Shaping a nanobody against a DUF6265 protein

The target is a DUF6265 domain-containing protein from Bacteroidota, possibly just one domain of it: MMKSRIPLAMLVWATACSAPTPPPRTDPAPELPAVADPLALHRGLLGDWVDRSSPRFTCFEHWSAQGDSMLNGFGYVLAKNDTVFVENLRIEAINGAVVYSARINSQNGGQWVPFTALPGGPDSLVYENPGHDFPQCITYVRDSTGGWEVTTTGNENGTERLERFHFVRL

The starting binder is a nanobody of 117 residues: QVQLVESGGGLVQAGGSLRLSCAASGIISKRYIMAWYRQDPGKQRALVARIYIDGSTKYDDSVKGRFTISRDNAKNTVHLQMNSLKPEDTAVYYCNADGLRSDEEYWGQGTQVTVSS

Modelled complex:
């Protein structure tokens, strides 16, 4: 787990959608279903998560299952005595791919922005949209406490940007 | 590193209008919260208007209906349209940019607004 201490410049732009290797698990790996669950690797996201690592804001993220083919979520940020950001989230199995979608009412015409899941494992989830203005890459990496280190990365109008979240289970 | 530069302040008669502008020397991400604050002599800075990441706005009660905050991400600017100005609006006005999730906050140098009776 070469975490937040890795210099940003070393990883920023040639490997924007590559996730750090998660720490080894100490419990036996769960037995995955043989074939039928296209979302199995993503179900570690289910539940309620909070990031209180900053004195200036608190982030929340929620995920719940909707049948076998979709996860529904939302995220929000509290800061400056207000709710300053709300985002609707969705993970779906579509045509043999897994698609993570996000929607912010006042951005992108209120449209869902899709990110295609890259191959990975239950502890390292990577979603990309190279055509989006920011972010182009969203990663969820499981930490040793069972929480998620989440990053959003990309190039915004010629400037490399990164946002980090340190989610723990509520 | 972002530097913020305010302009558009000055002396104006009560009932008049001014348009404050804030230009960033670097690219301000559309994911920053932008705001205008004011500072009266001997007092702390106070929020006047804020525009959030999702485009929603918040105003101090004393300026609602008279002031409008807006942003132009293409021009990397934020504005405060100040209408129906009152002598009580006299203050130094500061632009603020807050990255929140990137843990960055920037302030401009301030611009004086003086409203004469």
């Amino acid at each position: 787990m070469m975490k937040s201490r890795i210099p940003l410049a070393m990883l920023v732009w040639a490997t924007a959608c590559s996730a750090p290797t998660p720490p080894p698990r100490t419990d036996p790996a769960p037995e995955l279903p043989a074939v039928a669950d296209p979302l199995a690797l993503h179900r570690g996201l289910l539940g309620d998560w909070v990031d209180r690592s900053s004195p200036r804001f608190t982030c929340f993220e929620h995920w719940s299952a909707q049948g076998d083919s979709m996860l529904n979520g939302f995220g929000y940020v509290l800061a400056k005595n207000d709710t300053v950001f709300v985002e609707n989230l969705r993970i779906e199995a579509i045509n043999g791919a897994v698609v993570y979608s996000a929607r912010i009412n006042s951005q992108n015409g209120g449209q869902w922005v899709p990110f295609t899941a890259l191959p990975g494992g239950p502890d390292s989830l990577v979603y990309e949209n190279p055509g989006h203005d920011f972010p182009q890459c969203i990663t969820y990496v499981r930490d040793s406490t069972g929480g998620w280190e989440v990053t959003t990365t990309g190039n915004e109008n010629g400037t490399e940007r990164l946002e980090r979240f340190h989610f723990v289970r509520l | 590193q972002v530097q913020l530069v305010e302009s558009g302040g000055g002396l104006v008669q009560a009932g008049g209008s001014l348009r404050l502008s804030c230009a960033a020397s670097g690219i301000i991400s559309k994911r920053y919260i932008m705001a205008w604050y004011r500072q009266d002599p001997g007092k702390q800075r106070a929020l006047v208007a804020r525009i959030y990441i999702d485009g929603s706005t918040k105003y101090d009660d004393s300026v609602k209906g008279r002031f409008t905050i807006s942003r132009d991400n293409a021009k990397n600017t934020v504005h405060l349209q100040m209408n129906s100005l009152k002598p009580e609006d006299t203050a130094v006005y500061y632009c603020n940019a807050d990255g929140l999730r990137s843990d960055e906050e920037y302030w401009g140098q301030g611009t004086q607004v003086t409203v004469s009776s």

The target site includes strand residues V77, A79, D82 to F85, and R161 to F165, along with loop residues such as R56, F57, K80, S106 to N108, and H132 to F134. Numbering runs sequentially along each chain and follows no antibody scheme.

All structures and binding changes here come from computation, with no measurement to confirm them. Each mutant is compared with the baseline, the best design so far. That is initially the starting nanobody, which the modelling cannot place reliably on the target. Substitutions always refer to the binder.

What does R50K do in CDR2, the second binding loop? It is predicted to impair binding. Lysine keeps the positive charge, but neither version has a dependable pose, so contacts cannot explain the difference.

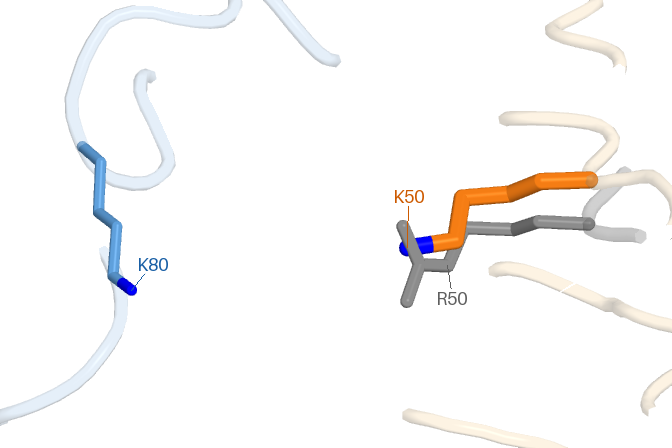
R50K near target K80, with the old side chain gray, the new one orange and target residues blue. Here and below, any dashes link polar atoms that lie close in one sampled model; some don't hold up in repeat predictions, and the text doesn't count them.

How about K30G in CDR1? Computed binding goes down. Glycine removes a long, charged side chain and frees the backbone, and the placement stays uncertain.

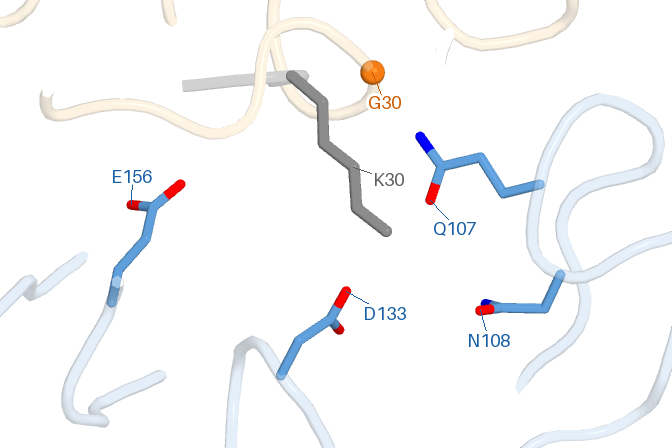
K30G with target Q107, N108, D133 and E156.

What if S29P in CDR1 accompanies L100D in CDR3? The pair is expected to hurt. One substitution stiffens the backbone and the other trades a hydrophobic group for an acid, but their effects cannot be separated, and no clear pose emerges.

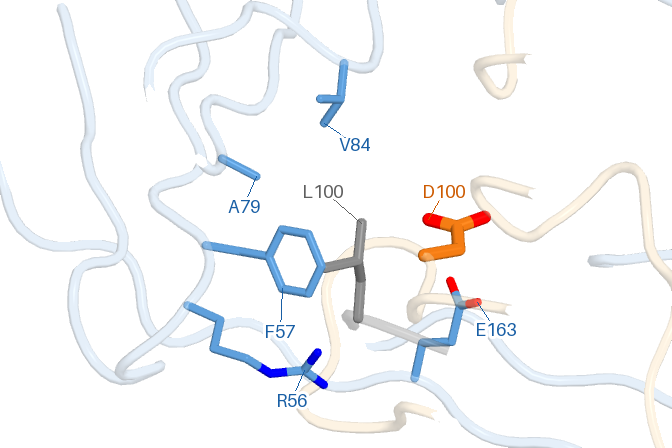
L100D with target R56, F57, A79, V84 and E163.

How do S29D and K30G fare together? This mutant is a poorer predicted binder. CDR1 becomes more negative, with no trustworthy contacts to show whether that matters.

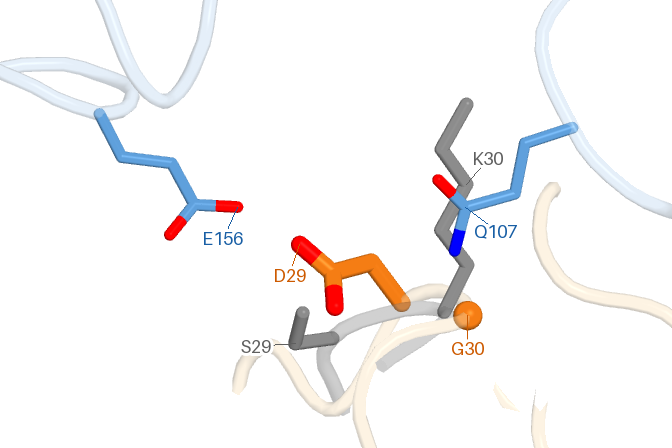
S29D and K30G with target Q107 and E156, the old binder laid onto the new pose.

What follows from E104W in CDR3? It is predicted to be damaging. Tryptophan offers a broad ring in place of an acid, yet the nanobody still finds no definite position.

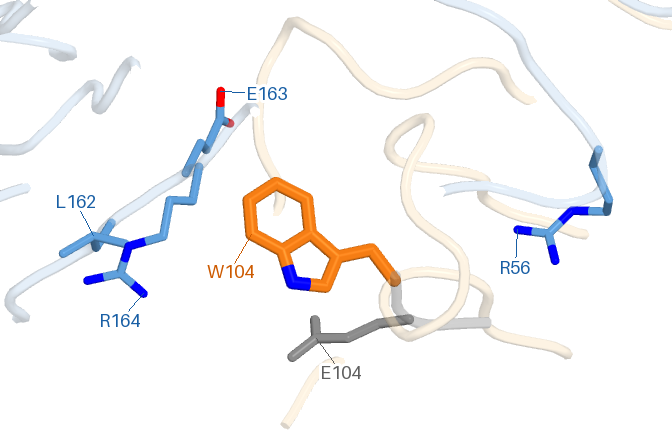
E104W with target R56, L162, E163 and R164.

And K30G combined with I53M in CDR2? Computed binding falls. Methionine is more flexible than isoleucine, but the pose is unresolved, and K30G alone already lowers the prediction.

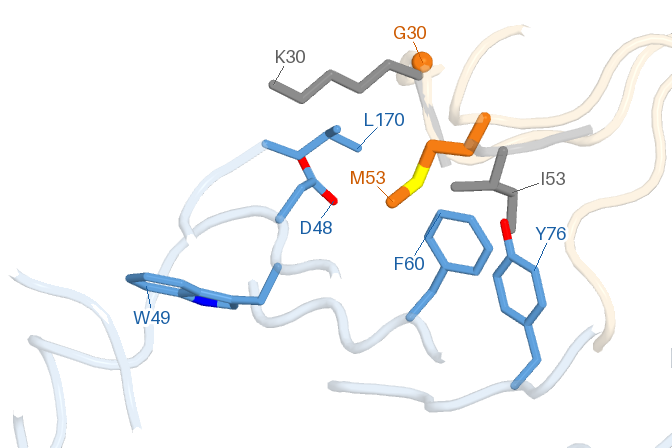
I53M and K30G with target D48, W49, F60, Y76 and L170, the old binder laid onto the new pose.

What happens with K30Q? It is predicted to impair binding. Glutamine keeps much of lysine's length without the charge, and the interface remains undefined.

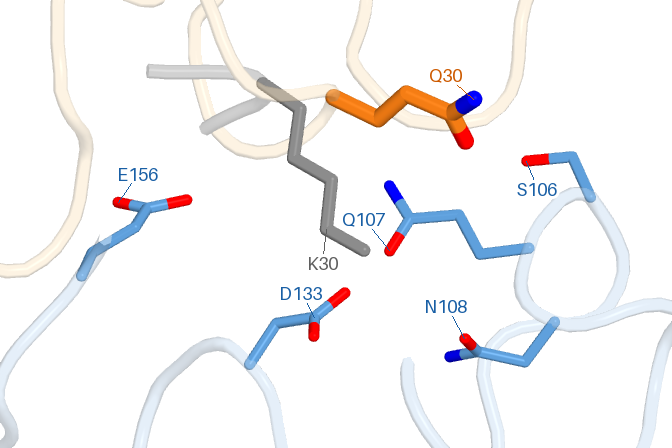
K30Q with target S106, Q107, N108, D133 and E156.

Where does R31K in CDR1 lead? It gives a poorer predicted binder. Lysine has fewer hydrogen-bond donors than arginine, though without a settled pose that explanation is only a guess.

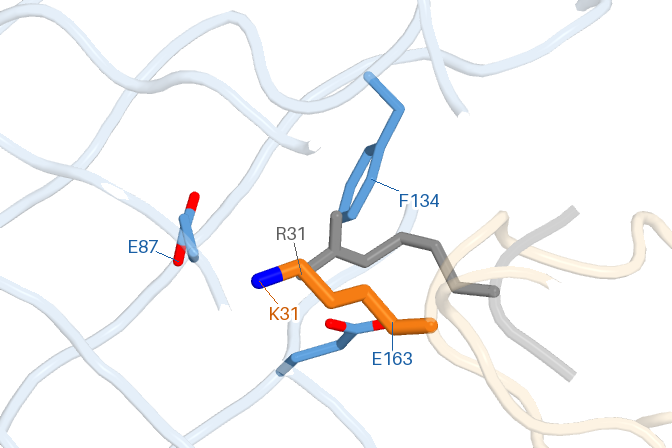
R31K with target E87, F134 and E163.

What is the effect of S29R? It is expected to hurt. The added positive charge in CDR1 brings no reliable placement, so the baseline is still the starting sequence.

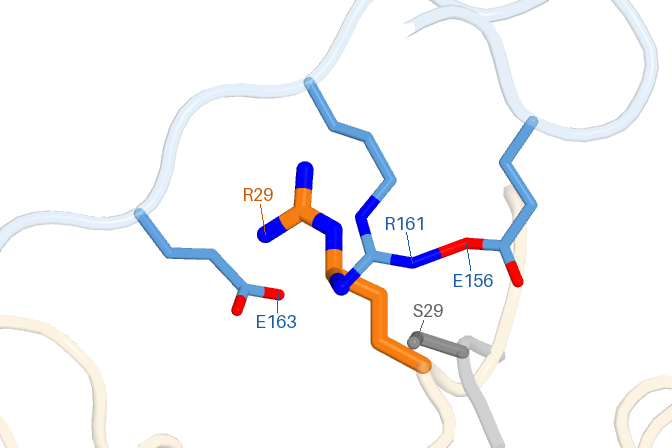
S29R with target E156, R161 and E163.

What about L100I with R101M in CDR3? Together they are predicted to improve binding greatly, and both enter the baseline. A confident pose appears, with binder I100 resting against target R56 and binder M101 nestled among target F57, V77, E163 and F165. That largely hydrophobic patch plausibly suits methionine better than a charged arginine, although neither substitution is tested alone.

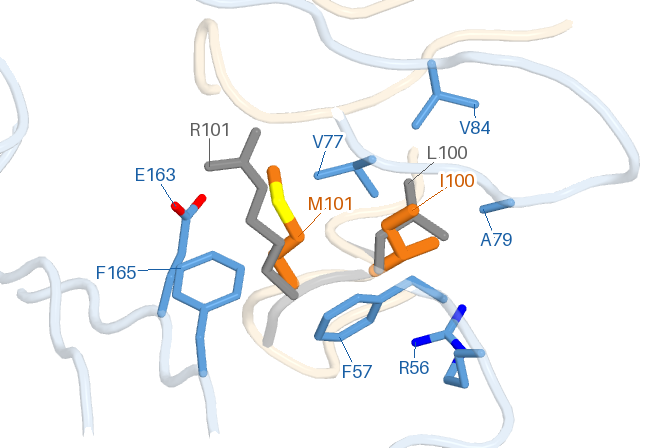
R101M and L100I with target R56, F57, V77, A79, V84, E163 and F165.

How does K30G behave on this baseline? It is predicted to be tolerated, with about the same result, and is not carried forward. Binder K30 forms a salt bridge with target D133, lies against target Q107, and hydrogen-bonds through its backbone to target Q107 and E156. Glycine retains only the backbone bond to Q107.

The mutant also loses hydrogen bonds from binder S29 to target E156 and from binder Y32 to target R161. These losses may be offset by new packing of binder I27 on target E156 and binder M101 on target F85. The same substitution can thus fare differently in different backgrounds.

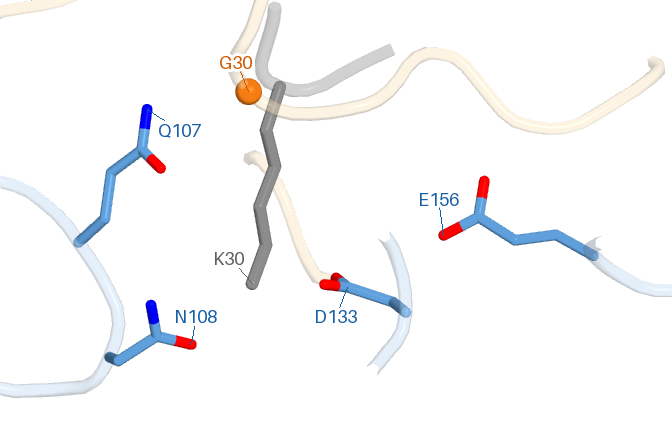
K30G with target Q107, N108, D133 and E156.

What do R31N and I33D do to CDR1? Computed binding goes down sharply, and the pose becomes uncertain again. In the baseline, binder R31 lies against target F85 and F134 and pairs its charge with target E163, while binder I33 contacts target K80 and V84. Asparagine cannot form that salt bridge, and aspartate is a poor partner for valine. Either change, or both, could be responsible.

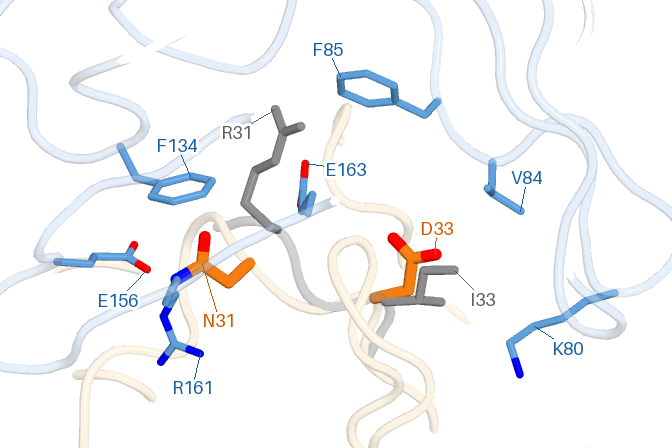
R31N and I33D with target K80, V84, F85, F134, E156, R161 and E163, the mutant laid onto the earlier design's pose.

What comes of I100F? It is predicted to be highly damaging. Whereas isoleucine rests on target R56, the ring meets target F57 and C59. Binder I33 trades target K80 and V84 for target F57, and binder R31 loses target F85. The bulkier side chain seems to shift the interface, giving up established contacts as it makes new ones.

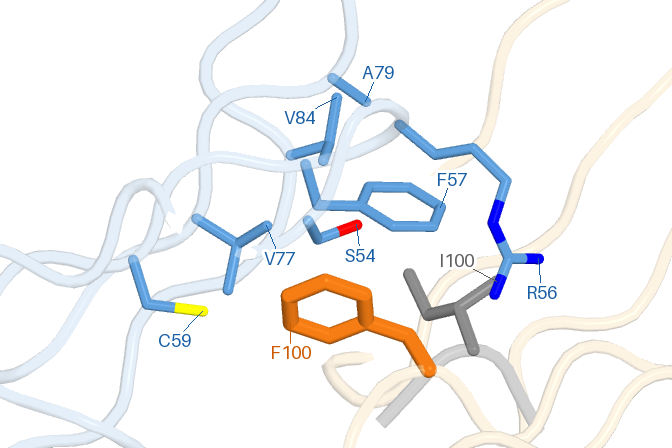
I100F with target S54, R56, F57, C59, V77, A79 and V84.

How does D54G in CDR2 fare? It is predicted to be strongly advantageous and joins the baseline. The aspartate's hydrogen bond to target S106 comes from its backbone, so glycine keeps it, and it adds a backbone-to-backbone bond with target V84. Binder M101 also gains contact with target F85. Dropping the side chain probably lets the loop settle against the target strand.

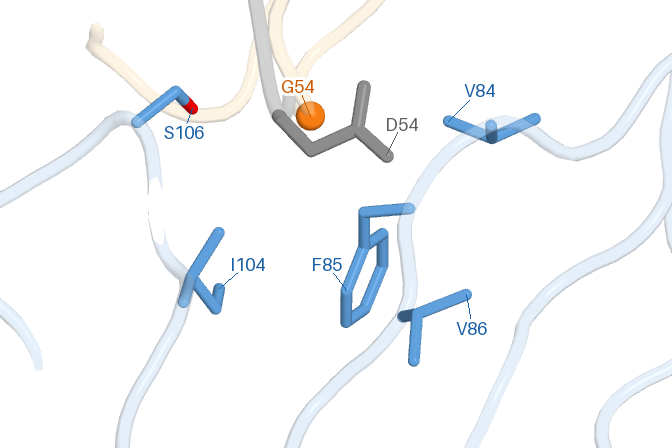
D54G with target V84, F85, V86, I104 and S106.

What happens with S29F? Computed binding goes up, and this substitution is kept too. Serine hydrogen-bonds to target E156 and touches target R161, while phenylalanine makes no lasting target contact. The salt bridge from binder E104 to target R161 also disappears. However, neighboring binder I28 gains packing on target F134, E156 and T159, suggesting an indirect benefit from a reshaped CDR1. Proline, aspartate and arginine at position 29 appear only in mutants without a settled pose, so they are weak comparisons.

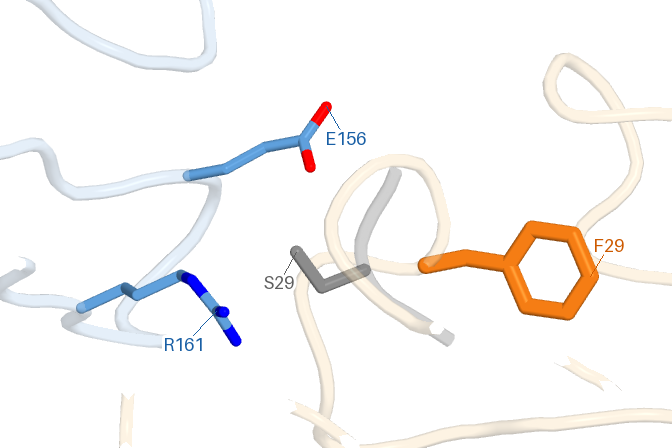
S29F with target E156 and R161.

What about K30S together with G54R? This mutant is a much poorer predicted binder and is set aside. Binder K30 pairs with target D133, packs against target Q107 and F134, and hydrogen-bonds to both, whereas serine only grazes Q107. Binder R54 lies against target V84 and V86 but lacks glycine's backbone bonds to target V84 and S106. Binder I53 loses its own backbone bond to target V84, and binder I100 leaves target R56. Since K30G is tolerated on an earlier baseline, disrupted strand pairing is a reasonable suspect, but neither substitution is isolated here.

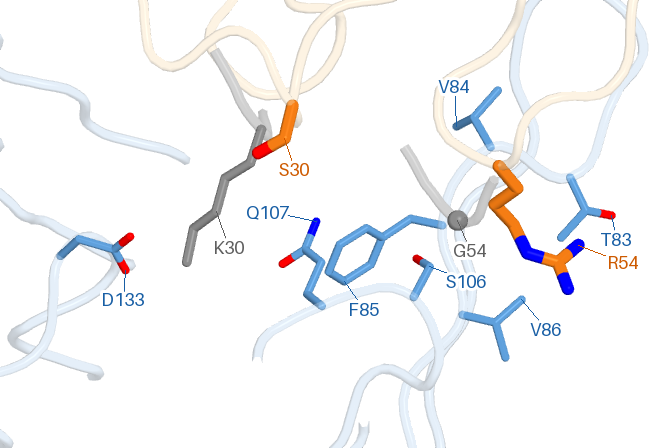
G54R and K30S with target T83, V84, F85, V86, S106, Q107 and D133.

The best design carries S29F, D54G, L100I and R101M. It has a confidently modelled interface and is a far better predicted binder than the start: QVQLVESGGGLVQAGGSLRLSCAASGIIFKRYIMAWYRQDPGKQRALVARIYIGGSTKYDDSVKGRFTISRDNAKNTVHLQMNSLKPEDTAVYYCNADGIMSDEEYWGQGTQVTVSS

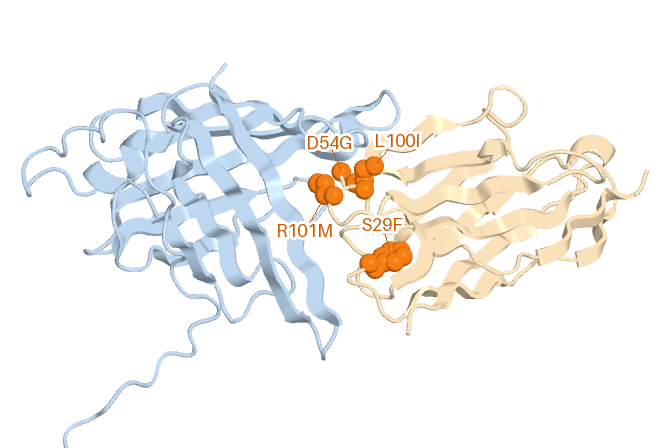
The final complex, with the target pale blue, the binder pale orange and side chains that differ from the start as orange spheres.

For this target, the predictions favor a hydrophobic CDR3 tip: methionine at binder position 101 against target F57, V77, F85 and F165, and a compact isoleucine at 100 beside target R56 and A79. In CDR2 they favor glycine at 54, which joins binder I53 in backbone pairing with target V84. In CDR1 they favor phenylalanine at 29, with binder I28 making the contact, and keeping binder R31 and I33 for target E163 and V84, respectively.

Complementary charges surround this core in the model. Binder D98 and D103 pair with target R56, binder K58 with target D82, and binder K30 with target D133, though that last pairing appears dispensable in one background. The predictions argue against phenylalanine at binder position 100, the R31N and I33D pair, and the K30S and G54R pair, all of which disturb contacts around target V84.